# Antibody mutations at the surface of an Smr domain-containing protein

Target, an Smr domain-containing protein: MSSHILDLHGYRHHEVDLAVENFIYLNQEEMPLTIICGNSEKMLSLVRIVLDRSNAEYYDGEGYEYGQIKVHRLI

Starting antibody Fv, numbered sequentially along each chain: VH: EVQLQQSGAELVKPGASVKLSCKASGYTFTDKHMHWVKQRPGRGLEWIGRIYPKNGITKYNEKFKSKATLTVDKPSSTAYMQLSSLTSEDSAVYYCARDNRSLKSILDYWGQGTTLTVSS VL: QAVVTQESALTTSPGETVTLTCRSSTGAVTTANYANWVQEKPDHLFTGLIGGTSNRLPGVPARFSGSLIGNKAALTITGAQTEDEAIYFCALLYNSLVVFGGGTKLTVL

Predicted structure:
Amino acid sequence: MSSHILDLHGYRHHEVDLAVENFIYLNQEEMPLTIICGNSEKMLSLVRIVLDRSNAEYYDGEGYEYGQIKVHRLI
Amino acid sequence: EVQLQQSGAELVKPGASVKLSCKASGYTFTDKHMHWVKQRPGRGLEWIGRIYPKNGITKYNEKFKSKATLTVDKPSSTAYMQLSSLTSEDSAVYYCARDNRSLKSILDYWGQGTTLTVSS
Amino acid sequence: QAVVTQESALTTSPGETVTLTCRSSTGAVTTANYANWVQEKPDHLFTGLIGGTSNRLPGVPARFSGSLIGNKAALTITGAQTEDEAIYFCALLYNSLVVFGGGTKLTVL
């Protein structure tokens, strides 16, 4: 898998917190990072909670990139 | 060549504080996190925490949050760990170790360890 | 707090293949845990071997490999040598915190 993409398809919601926080910690040299959340508002919300906690600068994907979050830096 | 040179052995009294050092060379000090690890005989390894030298941000194992304080001095490429209110439970060998995030390694190079003995 | 469990001790012979395992109390170990393996030789000589489940670090002999087997991280030594007698620790990442296993003492007879 690419070191700048985390695909959360198939993840249970309780696994997301760990996976996202580990991913951004260990891959921050390869920013921008892409987190693929699918069409789940719950998954997007869980990811945003981790990113906010980590003081990350991120943007939601729009249009055909809906369900993706792009992480540009850790502040 | 990457090297982490730690300070010498310490013999201290209970209740005192000690500051251990770890001087890095062979890489850009501010590019990698520095981790600290405790080893007691027969007890394996315990992760204490880490510091990012670029900005001084730390992360601690909750068990050590009131015991250890991690700092860095960028000009000398040296990481420090202060241990406070020492007890016999703090007698151990302490290591610094560098991460290498491009290889997803938390602990690729290690210092030689500093033996701390807390004795009355 | 997660507990990471390793075999306490294993014995092998020169030329044999041996596999050490690393289990998480919280569930299956996956690539999201970024398993690391570290070797301790006498006089507190620590050397990183494997990062991110399977990435061999520079200078580490090719006989060392990392993988996931079942629900555990694994370190395999293919063609063990007498100098591989050491204590091996795994470390797993939980929300950017590091948890070590108890260590496996490998004896090569």
């Amino acid at each position: 898998m690419s070191s700048h993409i985390l695909d959360l398809h198939g993840y249970r919601h309780h696994e997301v917190d760990l996976a996202v926080e580990n991913f951004i910690y260990l891959n921050q040299e390869e920013m921008p990072l892409t987190i693929i959340c699918g069409n789940s508002e719950k998954m997007l919300s869980l990811v945003r909670i981790v990113l906010d906690r980590s003081n990350a600068e991120y943007y939601d994907g729009e249009g055909y990139e809906y369900g993706q979050i792009k992480v540009h830096r850790l502040i | 060549e990457v090297q982490l040179q730690q300070s010498g052995a310490e013999l201290v009294k209970p209740g005192a504080s000690v500051k251990l050092s770890c001087k890095a060379s062979g890489y850009t000090f501010t590019d990698k996190h520095m981790h600290w690890v405790k080893q007691r005989p027969g007890r394996g390894l315990e992760w204490i925490g880490r510091i990012y030298p670029k900005n001084g941000i730390t992360k601690y194992n909750e068990k050590f949050k009131s015991k250890a304080t991690l700092t860095v001095d960028k000009p000398s490429s040296t990481a420090y760990m202060q241990l406070s209110s020492l007890t016999s439970e703090d007698s151990a060998v302490y290591y610094c170790a560098r991460d290498n995030r491009s290889l997803k390694s938390i602990l690729d190079y290690w210092g030689q360890g500093t033996t701390l003995t807390v004795s009355s | 707090q997660a507990v990471v469990t390793q075999e306490s001790a294993l014995t092998t012979s020169p030329g044999e293949t041996v596999t050490l395992t690393c289990r998480s109390s919280t569930g299956a170990v996956t690539t999201a845990n970024y398993a690391n393996w570290v070797q301790e030789k006498p006089d507190h000589l620590f050397t990183g071997l494997i990062g991110g489940t399977s990435n061999r670090l520079p200078g580490v002999p090719a006989r060392f490999s990392g993988s996931l087997i079942g629900n555990k991280a694994a370190l395999t030594i293919t063609g063990a040598q007498t100098e591989d007698e050491a204590i091996y620790f795994c470390a797993l990442l939980y929300n950017s915190l590091v948890v070590f296993g108890g260590g496996t003492k490998l004896t090569v007879l």

All structures and binding outcomes here are computer predictions, not measurements.

## 1. Heavy position 99

Heavy p.Asp99Arg, in CDR-H3, is predicted to diminish binding sharply. Aspartate hydrogen-bonds to target Tyr25, whereas the mutant has no reliable placement on the target. A short carboxylate is a good acceptor for a tyrosine hydroxyl, and the long, positive arginine probably cannot fill that role. The starting sequence remains the working design.

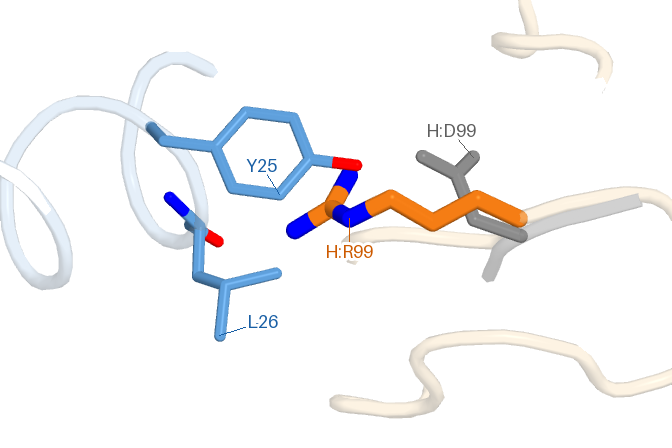
Heavy p.Asp99Arg, laid onto the earlier pose near target Tyr25 and Leu26, with the old side chain gray, the new one orange and target residues blue. In every panel, a dashed line is a polar contact in that particular model; some don't hold up in repeat predictions, and the text doesn't count them.

## 2. Heavy position 50

With heavy p.Arg50Trp in CDR-H2, the modelled interaction gets much weaker. Arginine lies against target Tyr25, but the model cannot dock the mutant with confidence. A rigid indole may be a poor substitute for a flexible, positive side chain beside this aromatic ring. Heavy Arg50 stays.

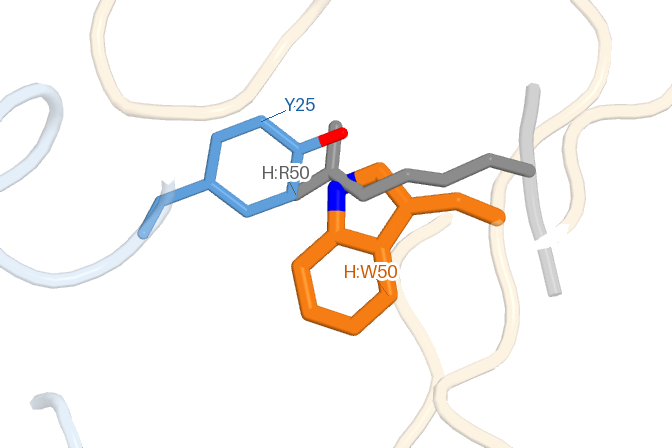
Heavy p.Arg50Trp beside target Tyr25.

## 3. Heavy position 101 and light positions 34 and 94

Combining heavy p.Arg101Pro, light p.Tyr34Arg and light p.Tyr94Thr makes the antibody far less likely to bind, by the model. In the working design, heavy Arg101 rests on target Leu26, hydrogen-bonds to Gln28 and forms a salt bridge with Glu29. Light Tyr34, in CDR-L1, packs against target Asn22 and Leu26 and hydrogen-bonds to Asn27, while light Tyr94, in CDR-L3, touches target Leu18. The mutant has no dependable pose, and no single mutation can be blamed. None is kept.

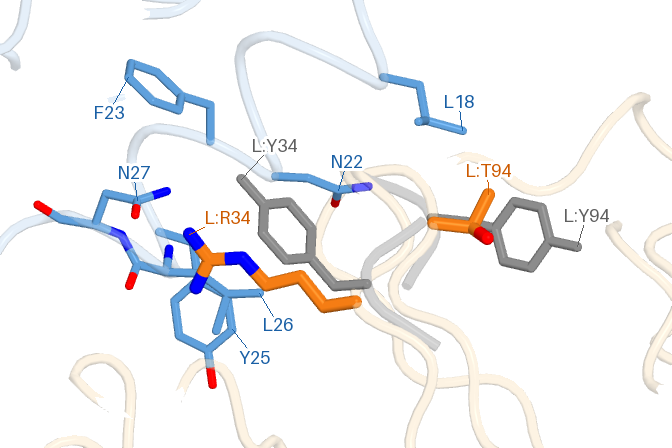
Light p.Tyr34Arg and p.Tyr94Thr, laid onto the earlier pose near target Leu18, Asn22, Leu26 and Asn27.

## 4. Heavy position 104

The modelled interaction weakens with heavy p.Lys104Leu in CDR-H3. Lysine hydrogen-bonds to target Asn27, which leucine only grazes. The likely cost is the loss of a hydrogen-bond donor with little packing in return, and the mutation is dropped.

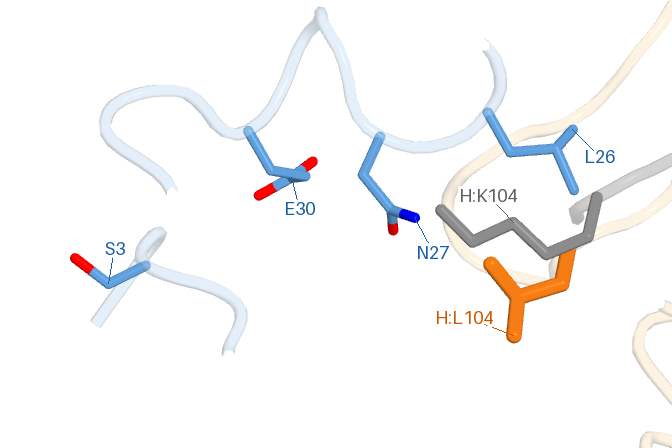
Heavy p.Lys104Leu near target Ser3, Leu26, Asn27 and Glu30.

## 5. Heavy position 50 and light position 33

Heavy p.Arg50Asn with light p.Asn33Asp is predicted to diminish binding greatly. Heavy Arg50 packs on target Tyr25, while light Asn33 merely brushes target Leu18 and Asn22. The mutant's placement is uncertain. Shortening heavy position 50 may leave the target tyrosine unsupported, though the new negative charge in CDR-L1 could also contribute. Both mutations are discarded.

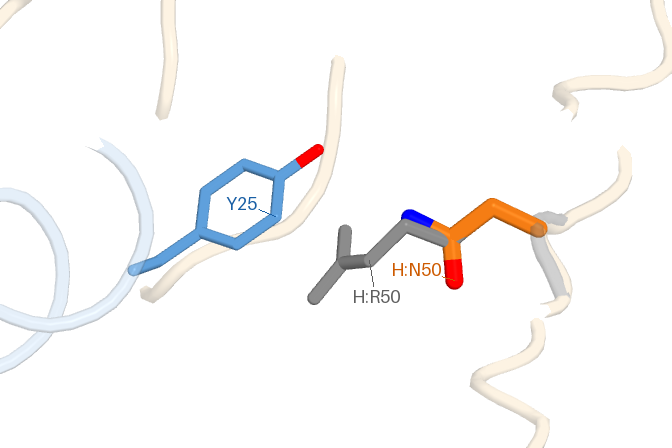
Heavy p.Arg50Asn, laid onto the earlier pose beside target Tyr25.

## 6. Heavy position 103

Heavy p.Leu103Asn leaves predicted binding essentially unchanged. Neither residue makes lasting contact with the target, which probably explains why this CDR-H3 position accepts both greasy and polar side chains. The working design keeps leucine.

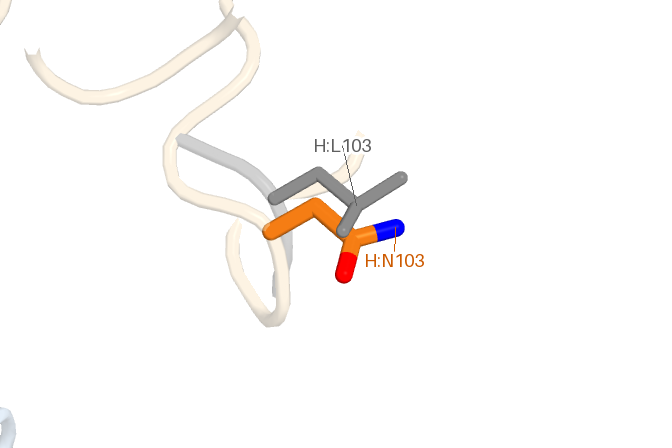
Heavy p.Leu103Asn, with no target residue close enough to be drawn.

## 7. Heavy position 35 and light position 34

When heavy p.His35Tyr is paired with light p.Tyr34Trp, the modelled interaction gets far weaker. Heavy His35, in CDR-H1, hydrogen-bonds to target Tyr25, and light Tyr34 meets target Asn22, Leu26 and Asn27. No convincing complex emerges for the mutant. Both replacements are larger, so crowding at either site is plausible, and neither is retained.

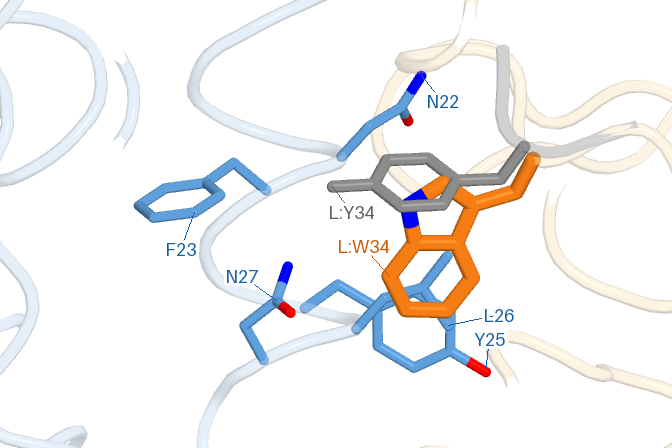
Light p.Tyr34Trp, laid onto the earlier pose near target Asn22, Phe23, Leu26 and Asn27.

## 8. Light position 93

Light p.Leu93Ile, in CDR-L3, is predicted to boost binding. Isoleucine preserves the packing and backbone hydrogen bond with target Asn22 but gives up leucine's contacts with Tyr25 and Leu26, so local packing does not explain the gain.

Elsewhere, heavy Lys32 takes over the salt bridge to target Glu29 from heavy Arg101, which now hydrogen-bonds to the backbone of target Tyr25. Light Asn95 also gains packing against target Glu21. The benefit may come from this wider adjustment. The mutant becomes the working design.

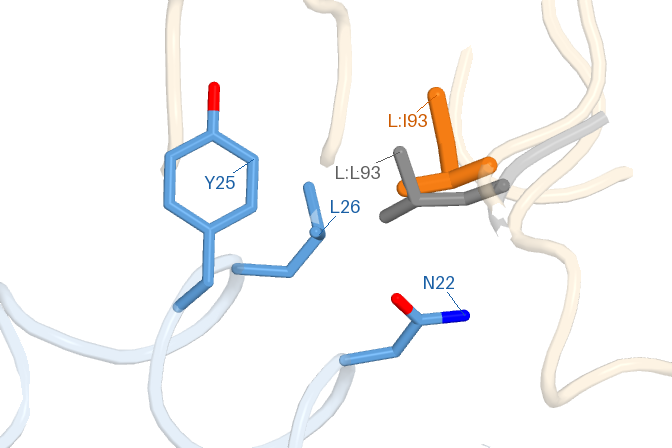
Light p.Leu93Ile beside target Asn22, Tyr25 and Leu26.

## 9. Light position 34

By the model, light p.Tyr34Leu leaves the antibody much less likely to bind. Tyrosine lays its ring against target Asn22 and Leu26 and hydrogen-bonds to Asn27, whereas the leucine mutant finds no trustworthy pose. Since this mutation stands alone, it shows that the position matters and suggests that hydrophobicity is not enough without tyrosine's shape. Light Tyr34 stays.

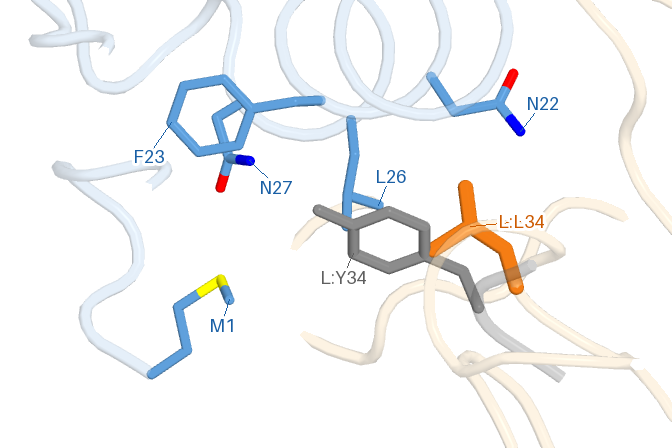
Light p.Tyr34Leu near target Asn22, Phe23, Leu26 and Asn27.

## 10. Heavy position 32

Heavy p.Lys32Asp, in CDR-H1, is predicted to diminish binding. The salt bridge to target Glu29 disappears, aspartate makes no stable contact, and heavy Arg101 loses its packing on target Leu26. The acidic target loop appears to prefer a positive partner here, so lysine is retained.

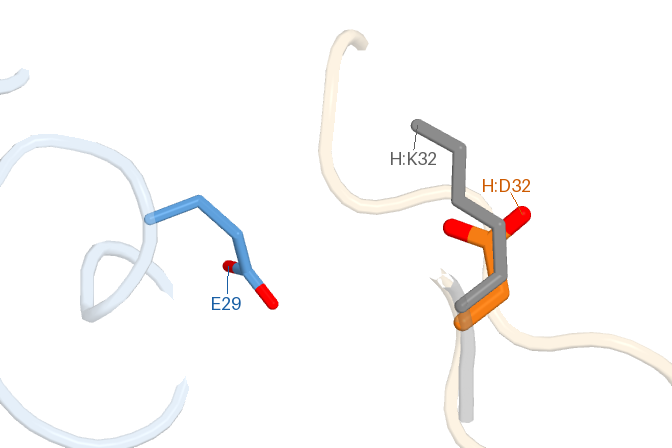
Heavy p.Lys32Asp near target Glu29.

## 11. Heavy position 50 and light position 94

The modelled interaction becomes much weaker with heavy p.Arg50Leu and light p.Tyr94Leu. The original residues pack on target Tyr25 and Leu18, respectively, and the mutant cannot be placed reliably. The two effects are inseparable, although the result fits the earlier losses on replacing heavy Arg50. The working design is unchanged.

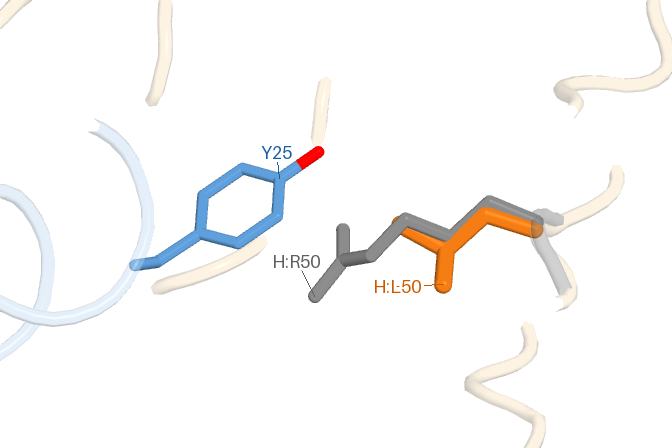
Heavy p.Arg50Leu, laid onto the earlier pose beside target Tyr25.

## 12. Light positions 34, 94 and 95

Together, light p.Tyr34Asn, p.Tyr94Pro and p.Asn95Phe are predicted to diminish binding severely. Both tyrosines pack against the target helix, while light Asn95 hydrogen-bonds to target Asp17 and Glu21 and, through its backbone, to Asn22. The mutant lacks a credible pose. Phenylalanine's side chain cannot donate hydrogen bonds and proline may distort CDR-L3, but losing light Tyr34 could be sufficient by itself. None goes forward.

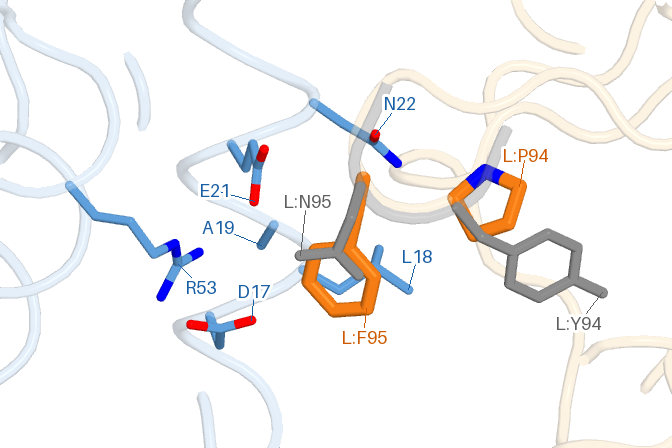
Light p.Asn95Phe and p.Tyr94Pro, laid onto the earlier pose near target Asp17, Leu18, Glu21 and Asn22.

## 13. Heavy positions 101, 103 and 104

With heavy p.Arg101Gly, p.Leu103Asn and p.Lys104Trp, the modelled interaction gets stronger. Glycine surrenders arginine's contacts with target Tyr25, Leu26 and Glu29 and only skims Leu26, while heavy position 103 still has no steady partner. Tryptophan keeps lysine's hydrogen bond to target Asn27 and adds packing against Met1, Ser3, Leu26 and Asn27. Light Ile93 also gains contact with target Tyr25.

Unlike the leucine tried at heavy position 104, an indole offers both a broad surface and a hydrogen-bond donor. That is a plausible source of the gain, but it is not isolated, and glycine may help the loop adjust. All three mutations join the working design.

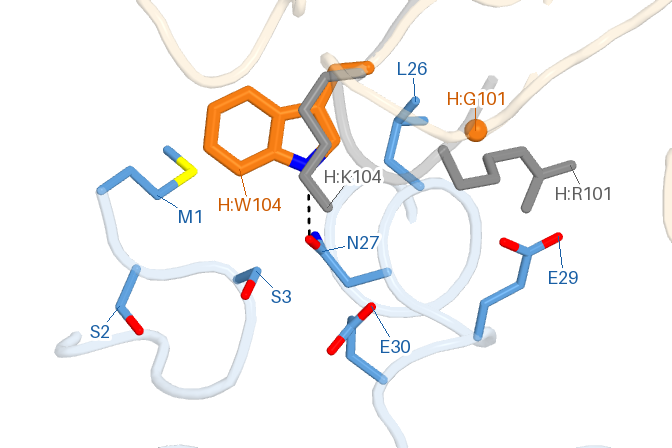
Heavy p.Lys104Trp and p.Arg101Gly near target Met1, Ser3, Leu26, Asn27 and Glu29.

## 14. Heavy position 102 and light position 93

Heavy p.Ser102Lys with light p.Ile93Leu makes the antibody more likely to bind, by the model. Where serine has no regular contact, lysine packs along target Glu29 and forms a salt bridge with Glu30. The restored light Leu93 keeps the contacts with target Asn22 and Tyr25 and reaches Leu26 again.

Heavy Lys32 adds packing on target Glu29, and heavy His33 gains a hydrogen bond to target Gln28. Meanwhile, light Tyr34 loses its bond to target Asn27, and light Tyr94 leaves target Leu18. Better charge pairing is a reasonable explanation, though neither mutation can be credited alone. Both are carried forward.

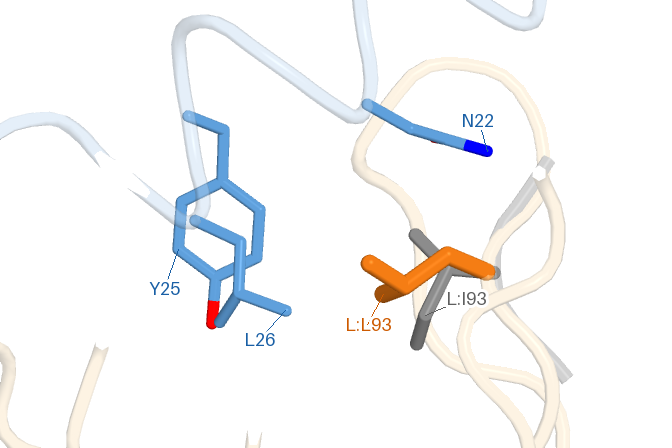
Light p.Ile93Leu beside target Asn22, Tyr25 and Leu26.

## 15. Heavy position 101

Predicted binding diminishes with heavy p.Gly101Thr. Glycine hydrogen-bonds to target Glu29 through its backbone, while threonine also bonds to Glu29 and packs on Leu26. Light Tyr34 and Tyr94 recover their lost contacts, but heavy Lys32 stops packing on target Glu29. The contacts do not clearly explain the decline; perhaps the remodelled loop depends on glycine's flexibility. Glycine stays.

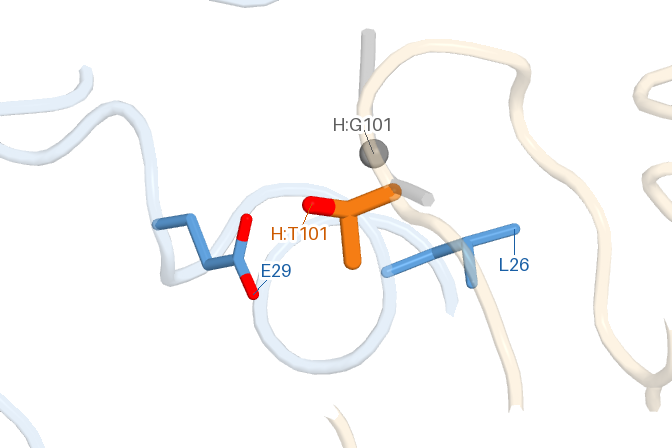
Heavy p.Gly101Thr near target Leu26 and Glu29.

## 16. Heavy position 57

Heavy p.Ile57Leu, in CDR-H2, makes no appreciable difference to the modelled interaction. Both isomers pack on target Ile75, suggesting that either hydrophobic shape suits this contact. Light Tyr34 regains its hydrogen bond to target Asn27 without evident benefit. The working design keeps isoleucine.

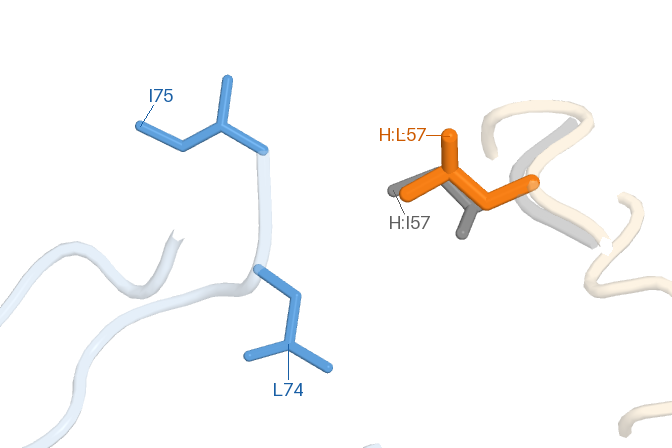
Heavy p.Ile57Leu beside target Leu74 and Ile75.

## 17. Heavy positions 52 and 101

Heavy p.Tyr52Phe with heavy p.Gly101Leu is predicted to diminish binding substantially. The pose shifts: phenylalanine loses tyrosine's CDR-H2 contact with target Gln28, and leucine only grazes Gln28 in place of glycine's backbone bond to Glu29. Heavy Lys32 and His33 also lose their interactions with target Glu29 and Gln28, respectively. Either the missing hydroxyl or the added bulk could be responsible, and both mutations are rejected.

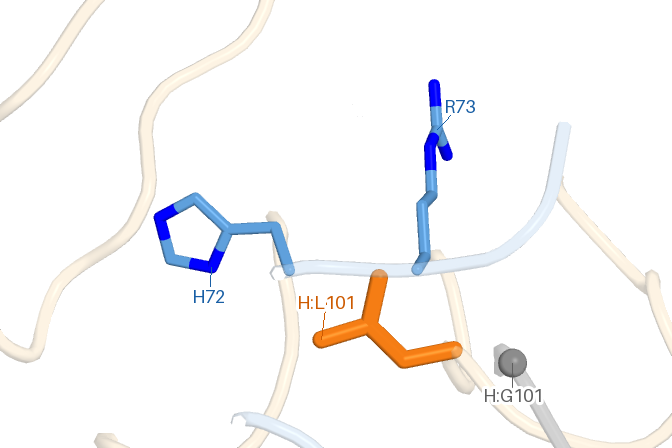
Heavy p.Gly101Leu, with the old binder laid onto the new pose near target His72 and Arg73.

## The final design and what the target favors

The best design overall is mutant 14: VH: EVQLQQSGAELVKPGASVKLSCKASGYTFTDKHMHWVKQRPGRGLEWIGRIYPKNGITKYNEKFKSKATLTVDKPSSTAYMQLSSLTSEDSAVYYCARDNGKNWSILDYWGQGTTLTVSS VL: QAVVTQESALTTSPGETVTLTCRSSTGAVTTANYANWVQEKPDHLFTGLIGGTSNRLPGVPARFSGSLIGNKAALTITGAQTEDEAIYFCALLYNSLVVFGGGTKLTVL

It differs from the start by heavy p.Arg101Gly, p.Ser102Lys, p.Leu103Asn and p.Lys104Trp, with the light chain back at its original sequence. Its modelled interaction is far stronger, and its interface is predicted with confidence.

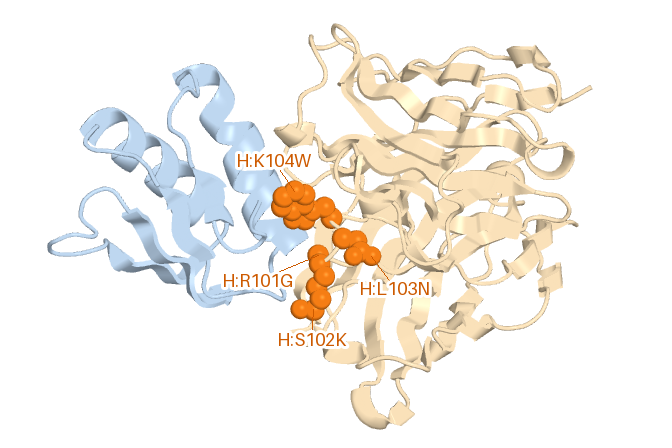
The whole final complex, with the target pale blue, the binder pale orange and side chains that differ from the start shown as orange spheres.

The predictions favor preserving the residues around target Tyr25: heavy His35 and Asp99 as hydrogen-bond partners, and heavy Arg50 for packing. Along the same helix, light Tyr34 and Leu93 cover target Asn22 and Leu26, while the light-chain backbone hydrogen-bonds to Asn22. Light Asn95 and heavy Lys59 supply polar and positive partners for the target's acidic Asp17 and Glu21 patch, although neither is tested alone.

At target Glu29 and Glu30, the model favors lysines at heavy positions 32 and 102, with glycine at 101 in the remodelled loop. Heavy position 104 does best in a design with tryptophan, which reaches the target's N-terminus while still bonding to Asn27. Heavy position 103 tolerates leucine or asparagine, and heavy 57 accepts either isoleucine or leucine.

The predictions argue against replacing heavy Arg50, heavy Asp99 or light Tyr34, putting an acid at heavy position 32, or giving up the hydrogen-bond donor at heavy position 104.